# Side-chain changes in a minibinder against a Mucispirillum esterase

The target was an esterase from Mucispirillum, possibly a single domain of the protein, and the binder was a helical miniprotein of 72 residues. All structures and binding outcomes described here were computed rather than measured.

Target sequence: MKYYYFHGYGSSPKALKADAMREILGESNVTAPDFNVSAEEVSELFDKLIEEIKPAAEEVCIVGSSLGGLYALYISAKTNCNVILLNPALMPMVVVPKVTKDVPVSDVITAQKLSLYAYENYNSSKVSVWVTNDQLINHEALTKAYFYKGLKEYKEFINAEASGHEFTGFKDVFEKYIKSGH

Starting binder: GKAPHIARLIPLLVGTFRLLDKDPNNKDAQERLAMILKGLDKNVTPPSVTDDEEDKAEIDKIMRKVKAEEAK

The predicted pose of the binder on its target:
């Protein structure tokens, strides 16, 4: 299984979750694209990722956090690769204003269009959603409404070790997931 | 729960975006978008202190009415 990490808004490919994945899987076994680029460059990056992933989709898993979760879902809808979505920003026009005011409205609308495409086109057998006690979003309500075709897996991590939008307990959860033969 | 209400808003949002893609100046679609986003925000926001304070204010209003009747 080849792993990708898609970071969220204001984060980077060198985030703590990406580092945790590299520690568990080995540094060469994790690809973490940089989404801190223009909207045109993000579109070009999506085209490149789709071309790379689609031929081997069964052997790819993207872990995506927040906005990176939405991006991962969009790529999975295009390629049928596996995804694990961490507190995903499924409705950017609702979610992004709760996190920041620095994103141009046009970028939020573009992200919302990606969300609506994924809503209609995702493969339920490929999508796992992992959520915490996120202070910003009721993920249970949103996930149940959004994923009308169903999900491969839905897990809540509500203990103090995994709490908050940042999913600070991700490393331990992911390590157990990998050790259990995933 | 909130999931059945939200589940109806998302298809409406898809349709509204299609209308706006064809005509960004469609006033009816712009108004629908604003209403749908407000409904989504209300239903995906975790329960807040504001909701509790609204309940407390109503309870306080009821208790004041009861106290006034008892004073008669």
């Amino acid at each position: 299984m080849k792993y990708y990490y898609f970071h969220g808004y204001g984060s980077s490919p060198k985030a703590l979750k990406a580092d945790a994945m590299r520690e568990i899987l080995g540094e060469s076994n994790v690809t973490a694209p940089d989404f801190n680029v223009s909207a045109e460059e993000v579109s070009e990056l999506f085209d490149k990722l789709i071309e790379e992933i689609k031929p081997a989709a069964e052997e790819v898993c993207i872990v995506g956090s927040s906005l990176g979760g939405l991006y991962a879902l969009y790529i999975s809808a295009k390629t049928n690769c596996n995804v694990i979505l961490l507190n995903p920003a499924l409705m950017p026009m609702v979610v992004v204003p709760k996190v920041t005011k620095d994103v141009p409205v046009s970028d939020v609308i573009t992200a919302q269009k990606l969300s609506l495409y994924a809503y209609e086109n995702y493969n339920s057998s490929k999508v796992s959603v992992w959520v915490t006690n996120d202070q910003l979003i009721n993920h249970e309500a949103l996930t149940k409404a959004y994923f009308y075709k169903g999900l491969k897996e839905y897990k809540e991590f509500i203990n103090a070790e995994a709490s908050g939008h940042e999913f600070t307990g991700f490393k331990d959860v992911f390590e157990k997931y990998i050790k259990s033969g995933h | 729960g909130k999931a059945p209400h939200i589940a109806r808003l998302i298809p409406l949002l898809v349709g509204t975006f299609r209308l706006l893609d064809k005509d960004p100046n469609n006033k009816d679609a712009q108004e629908r978008l604003a209403m749908i986003l407000k409904g989504l925000d209300k239903n995906v926001t975790p329960p807040s202190v504001t909701d509790d304070e609204e309940d407390k204010a109503e309870i306080d209003k009821i208790m004041r009415k009861v106290k006034a009747e008892e004073a008669k």

The binder's first helix lay across a largely nonpolar surface. Its Ile6 and Ala7 met target Ala145, while Ile10, Pro11, Leu13, Val14 and Phe17 covered a patch including target Met91, Met93, Leu116, Tyr119 and Tyr146. Binder Arg18 and Asp21 formed salt bridges with target Glu120 and Lys113.

From the second helix, Leu37, Leu40 and Asp41 reached target Met93, Val94 and Lys98, respectively, and Val44 made a backbone hydrogen bond with target Asn138. In the following loop, Thr45 hydrogen-bonded to target Lys98, and Pro46 rested on target Leu136 and Ile137.

Each variant was made from the reference, the best design up to that point, and compared with it. All changes were in the binder.

## p.Phe17Glu

The change p.Phe17Glu was predicted to weaken binding greatly. The phenyl ring had lain against target Met93, Gln112, Lys113 and Leu116, whereas the variant could not be placed reliably. Glutamate probably lost that broad packing and put a charge where shedding water would be costly.

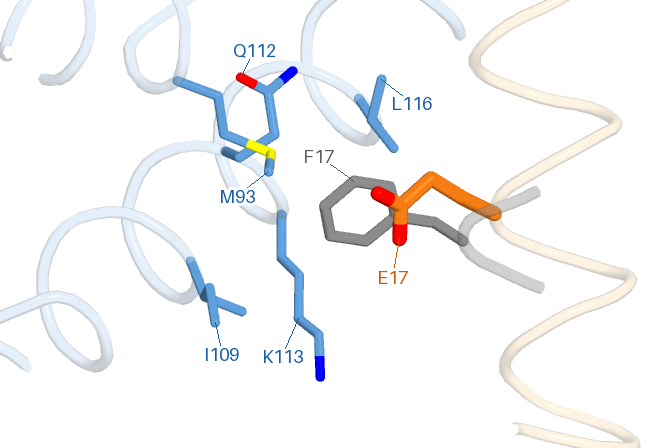
Binder p.Phe17Glu near target Met93, Gln112, Lys113 and Leu116, with the old side chain gray, the new one orange and target residues blue. Each close-up shows one of several predicted models, with close polar atoms joined by dashes; the text counts only contacts that most of the models share.

## p.Leu13Phe

With p.Leu13Phe, the design ranked about the same. Leucine had touched target Leu116, and the larger ring also reached Met91, Met93 and Gln112. Binder Ile10, however, lost contact with target Met91, so the packing may have been redistributed more than increased. Leucine was retained.

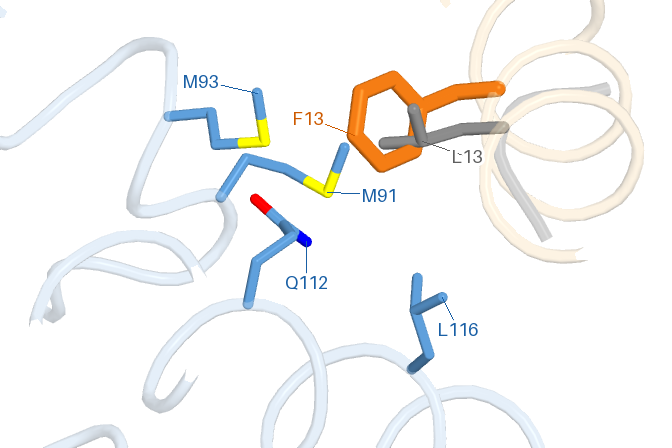
Binder p.Leu13Phe beside target Met91, Met93, Gln112 and Leu116.

## p.Pro11Leu, p.Phe17Thr and p.Val44Lys

The variant carrying p.Pro11Leu, p.Phe17Thr and p.Val44Lys was expected to be a much weaker binder, and its position on the target was uncertain. Pro11 had touched target Tyr119, and Val44 target Leu142. Threonine was probably too small to replace the ring at 17, and lysine brought charge to a nonpolar contact, but the effects could not be separated.

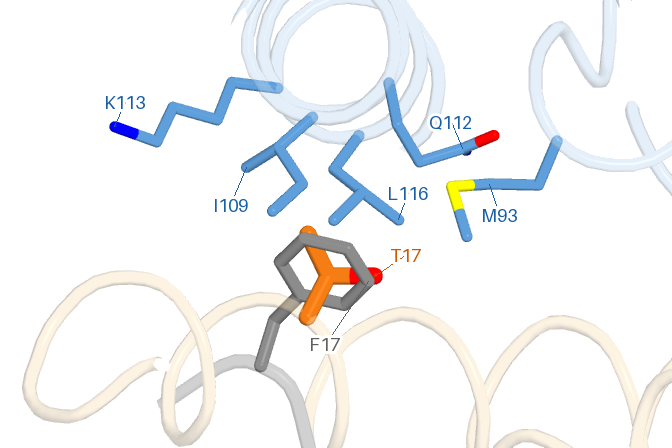
Binder p.Phe17Thr near target Met93, Gln112, Lys113 and Leu116.

## p.Ile10Leu, p.Leu13Phe and p.Asp21Tyr

Combining p.Ile10Leu, p.Leu13Phe and p.Asp21Tyr made predicted affinity far lower, and no dependable binding mode emerged. Phe13 had been tolerated alone, which pointed to the other changes or to the combination. Leucine branches differently from isoleucine, which had fitted among target Met91, Tyr119, Ala145 and Tyr146, and tyrosine could not keep the salt bridge to target Lys113.

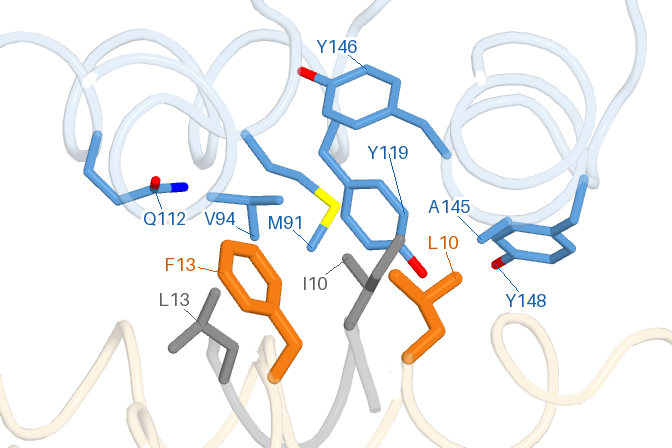
Binder p.Ile10Leu and p.Leu13Phe near target Met91, Gln112, Tyr119, Ala145 and Tyr146.

## p.Ala3Val, p.Leu13Arg and p.Leu37Thr

Together, p.Ala3Val, p.Leu13Arg and p.Leu37Thr ranked far worse, leaving the complex poorly defined. Ala3 had only grazed target Lys144 and Ala145, but the leucines had covered target Leu116 and Met93. Putting charged and polar groups on these greasy contacts was a plausible cause, though no change was isolated.

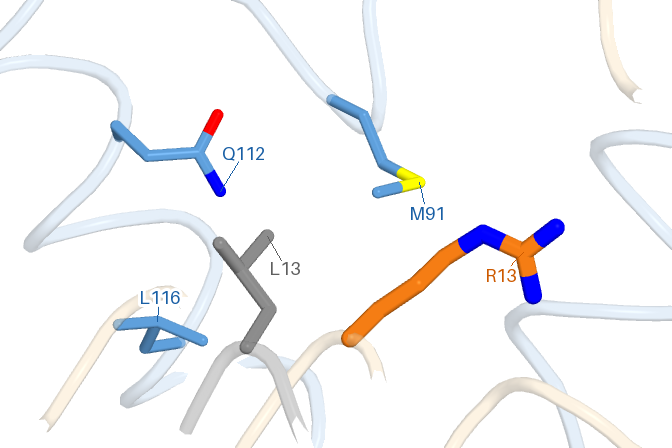
Binder p.Leu13Arg near target Met91, Gln112 and Leu116.

## p.Leu37Phe

On its own, p.Leu37Phe was predicted to weaken binding severely. Leucine had packed against target Met93, and the variant found no convincing placement. A rigid ring may have been awkward in this design, but there were no reliable new contacts to show why.

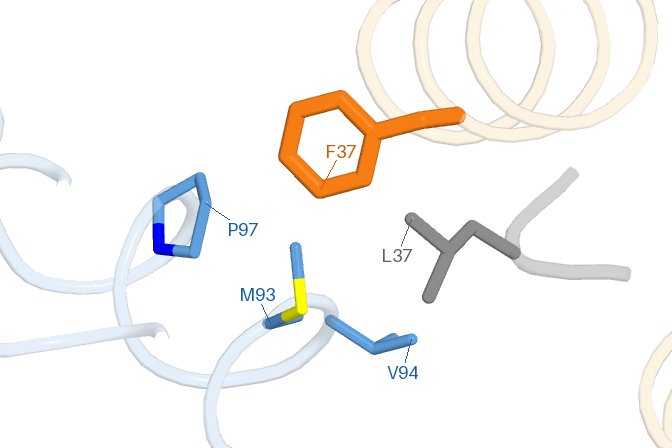
Binder p.Leu37Phe laid onto the earlier design's pose, near target Met93, Val94 and Pro97.

## p.Ala3Glu, p.Ile10Val and p.Leu13Tyr

Predicted affinity was much lower with p.Ala3Glu, p.Ile10Val and p.Leu13Tyr, and the binding mode was again unresolved. Valine may have underfilled the space by target Met91 and Tyr146, while tyrosine brought a hydroxyl toward the nonpolar surface around target Leu116. The new charge at the peripheral position 3 could also have contributed.

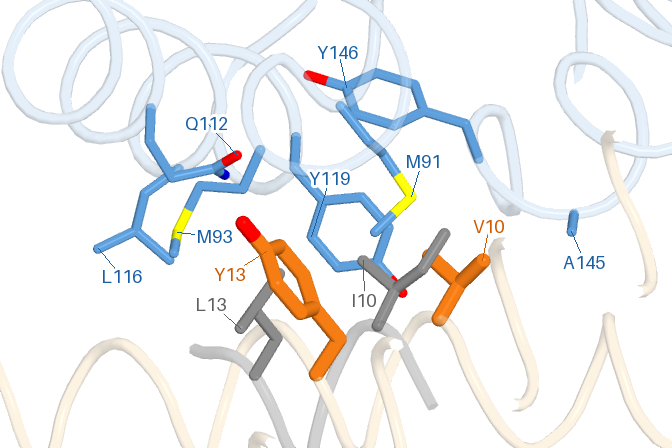
Binder p.Ile10Val and p.Leu13Tyr near target Met91, Met93, Leu116, Tyr119 and Tyr146.

## p.Pro46Lys

The p.Pro46Lys variant ranked higher and became the reference. Proline had packed on target Leu136 and Ile137, whereas lysine only brushed these and Asn138. Binder Thr45 still touched target Lys98 but lost its hydrogen bond. These contacts did not explain the gain.

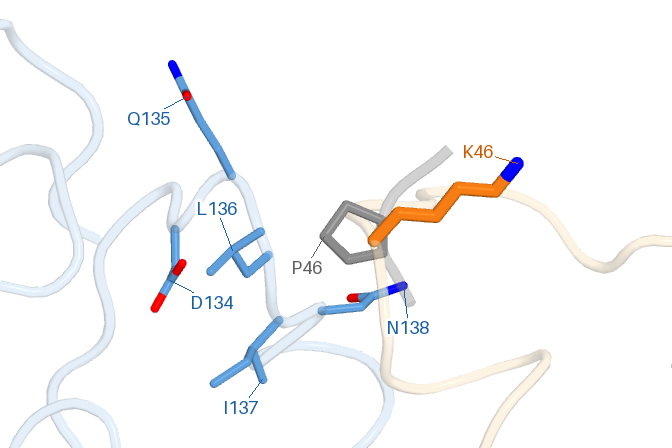
Binder p.Pro46Lys beside the target loop from Asp134 to Asn138.

## p.Glu53Lys

Reversing a charge with p.Glu53Lys left predicted affinity essentially unchanged. The position lay in the third helix, where neither side chain made lasting contact with the target. Glutamate stayed.

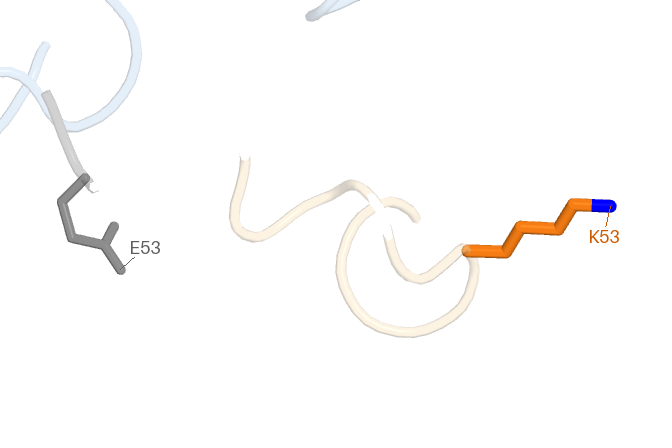
Binder p.Glu53Lys, with the old binder laid onto the new pose and no target residue close enough to draw.

## p.Pro4Glu, p.Arg18Gly and p.Pro47Asn

The combination of p.Pro4Glu, p.Arg18Gly and p.Pro47Asn was expected to be a stronger binder, and all three were carried forward. Glycine removed the salt bridge to target Glu120, while positions 4 and 47 had no persistent target contact before or after. Elsewhere, binder Ala3, Ile6 and Val44 gained packing on target Ala141, Leu142 and Ile137, respectively. The binder may have settled differently, but no single change could be credited.

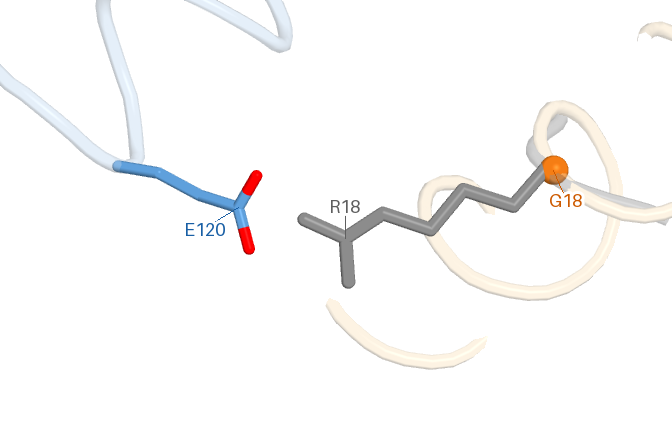
Binder p.Arg18Gly near target Glu120.

## p.Phe17Gln, p.Leu37Phe and p.Val44Ala

A variant with p.Phe17Gln, p.Leu37Phe and p.Val44Ala ranked lower than the reference. Gln17 kept only target Leu116 among the ring's partners. Ala44 preserved the backbone bond to target Asn138 and packing on Leu142, but lost Val94 and Ile137. Phe37 met target Met93 and Gln112, so a ring could be accommodated there in this setting.

Binder Leu13 gained target Met91, and Lys46 hydrogen-bonded to the backbone of target Asp134. However, binder Val14 left target Leu116, and Thr45 lost a restored hydrogen bond to target Lys98. Reduced nonpolar coverage probably outweighed the gains.

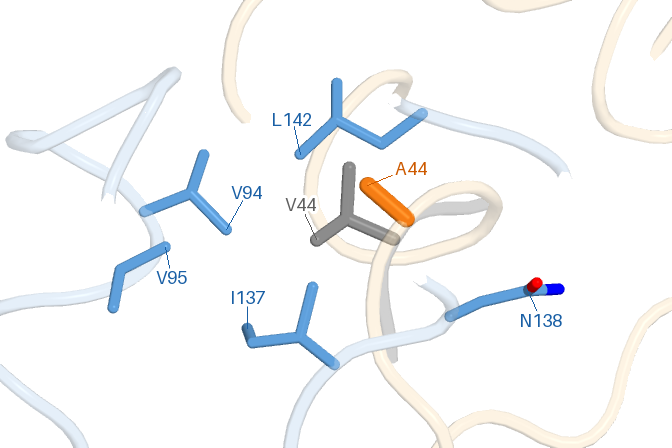
Binder p.Val44Ala near target Val94, Ile137, Asn138 and Leu142.

## p.Arg32Ile

The change p.Arg32Ile was predicted to strengthen binding and entered the reference. Neither residue at this second-helix position held a contact with the target. Any benefit was presumably indirect, perhaps through the binder's own fold.

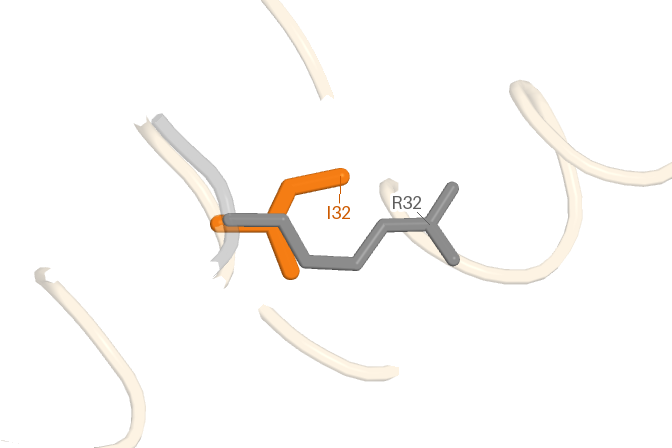
Binder p.Arg32Ile, with no target residue close enough to draw.

## p.Leu37Ile

The ranking hardly moved with p.Leu37Ile, which was not kept. Isoleucine packed on target Met93 as leucine had. Binder Phe17 gained target Ile109 while Leu40 lost target Val94, apparently an even exchange.

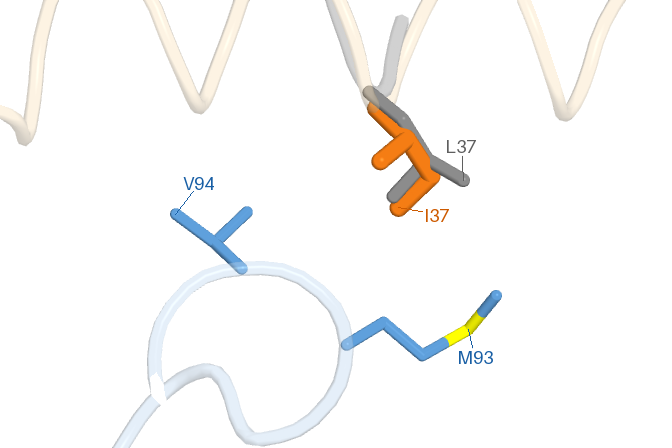
Binder p.Leu37Ile beside target Met93 and Val94.

## p.Phe17Leu, p.Leu40Ala and p.Lys46Leu

With p.Phe17Leu, p.Leu40Ala and p.Lys46Leu, the design was expected to be a far weaker binder, and it had no well-defined pose. The first two changes shrank side chains that had covered target Met93, Leu116 and Val94. The third replaced a lysine that by now lay along target Gln135, Leu136 and Ile137, with a backbone hydrogen bond to Leu136. Lost packing was a likely cause, though it could not be assigned to one position.

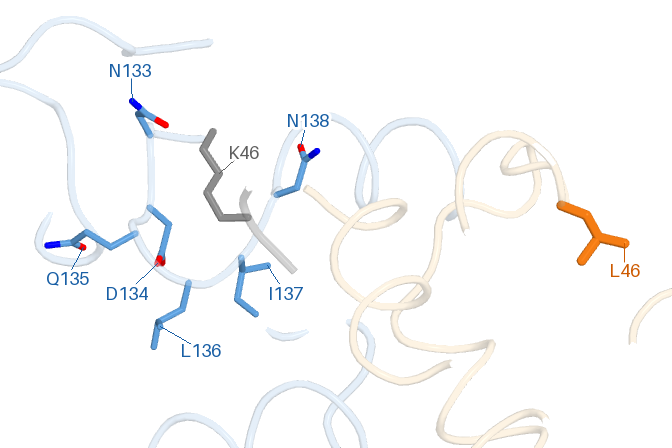
Binder p.Lys46Leu laid onto the earlier design's pose, beside the target loop from Asn133 to Asn138.

## p.Gly18Arg, p.Met35Ala and p.Lys46Pro

Predicted affinity stayed about level with p.Gly18Arg, p.Met35Ala and p.Lys46Pro, so the reference stood. Arg18 restored the salt bridge to target Glu120. Pro46 touched target Leu136 and Ile137 but gave up Gln135 and, lacking an amide hydrogen, the backbone bond. Position 35 stayed clear of the target, and contact with target Val94 passed from binder Val44 to Asp41. Gains and losses may have cancelled.

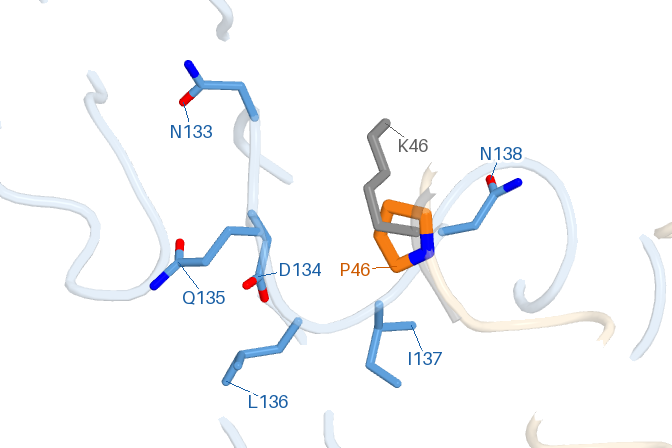
Binder p.Lys46Pro beside the target loop from Asn133 to Asn138.

## The final design and what the target favored

The best design carried p.Pro4Glu, p.Arg18Gly, p.Arg32Ile, p.Pro46Lys and p.Pro47Asn. It ranked far higher than the start, with a confidently predicted interface.

Final binder: GKAEHIARLIPLLVGTFGLLDKDPNNKDAQEILAMILKGLDKNVTKNSVTDDEEDKAEIDKIMRKVKAEEAK

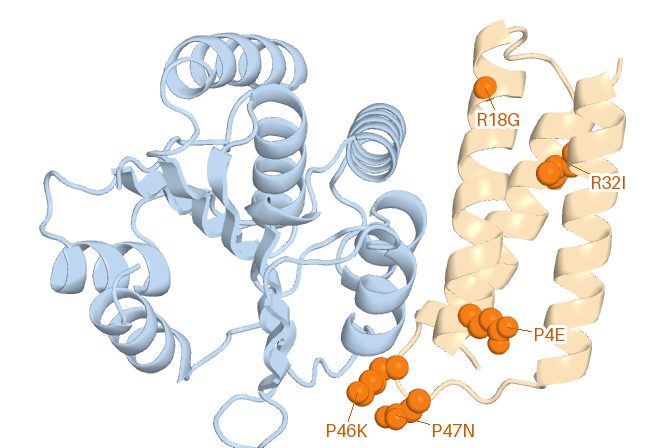
The whole final complex, with the target pale blue, the binder pale orange and side chains that differ from the start as orange spheres.

The predictions favored preserving the binder's nonpolar face: Ile10 against target Met91, Tyr119 and Tyr146, Leu13 and Val14 against Leu116, and the aromatic Phe17 spanning Met93 to Leu116. Position 13 also accepted phenylalanine. Small alanines at 3 and 7, with Ile6, covered target Ala141, Leu142 and Ala145. In the second helix, leucine or isoleucine at 37 suited target Met93, while Leu40 and Val44 covered Val94.

Around this core, binder Asp21 and Asp41 paired with target Lys113 and Lys98, and the backbone at 44 and 46 bonded to target Asn138 and Leu136. Lysine at 46 was favored when changed alone, although proline was tolerated in a later combination. The salt bridge to target Glu120 appeared dispensable.

The predictions argued against charge at 17 and for caution with a ring at 37. Shrinking the core side chains or making them polar was also disfavored, though most of that evidence came from combined changes.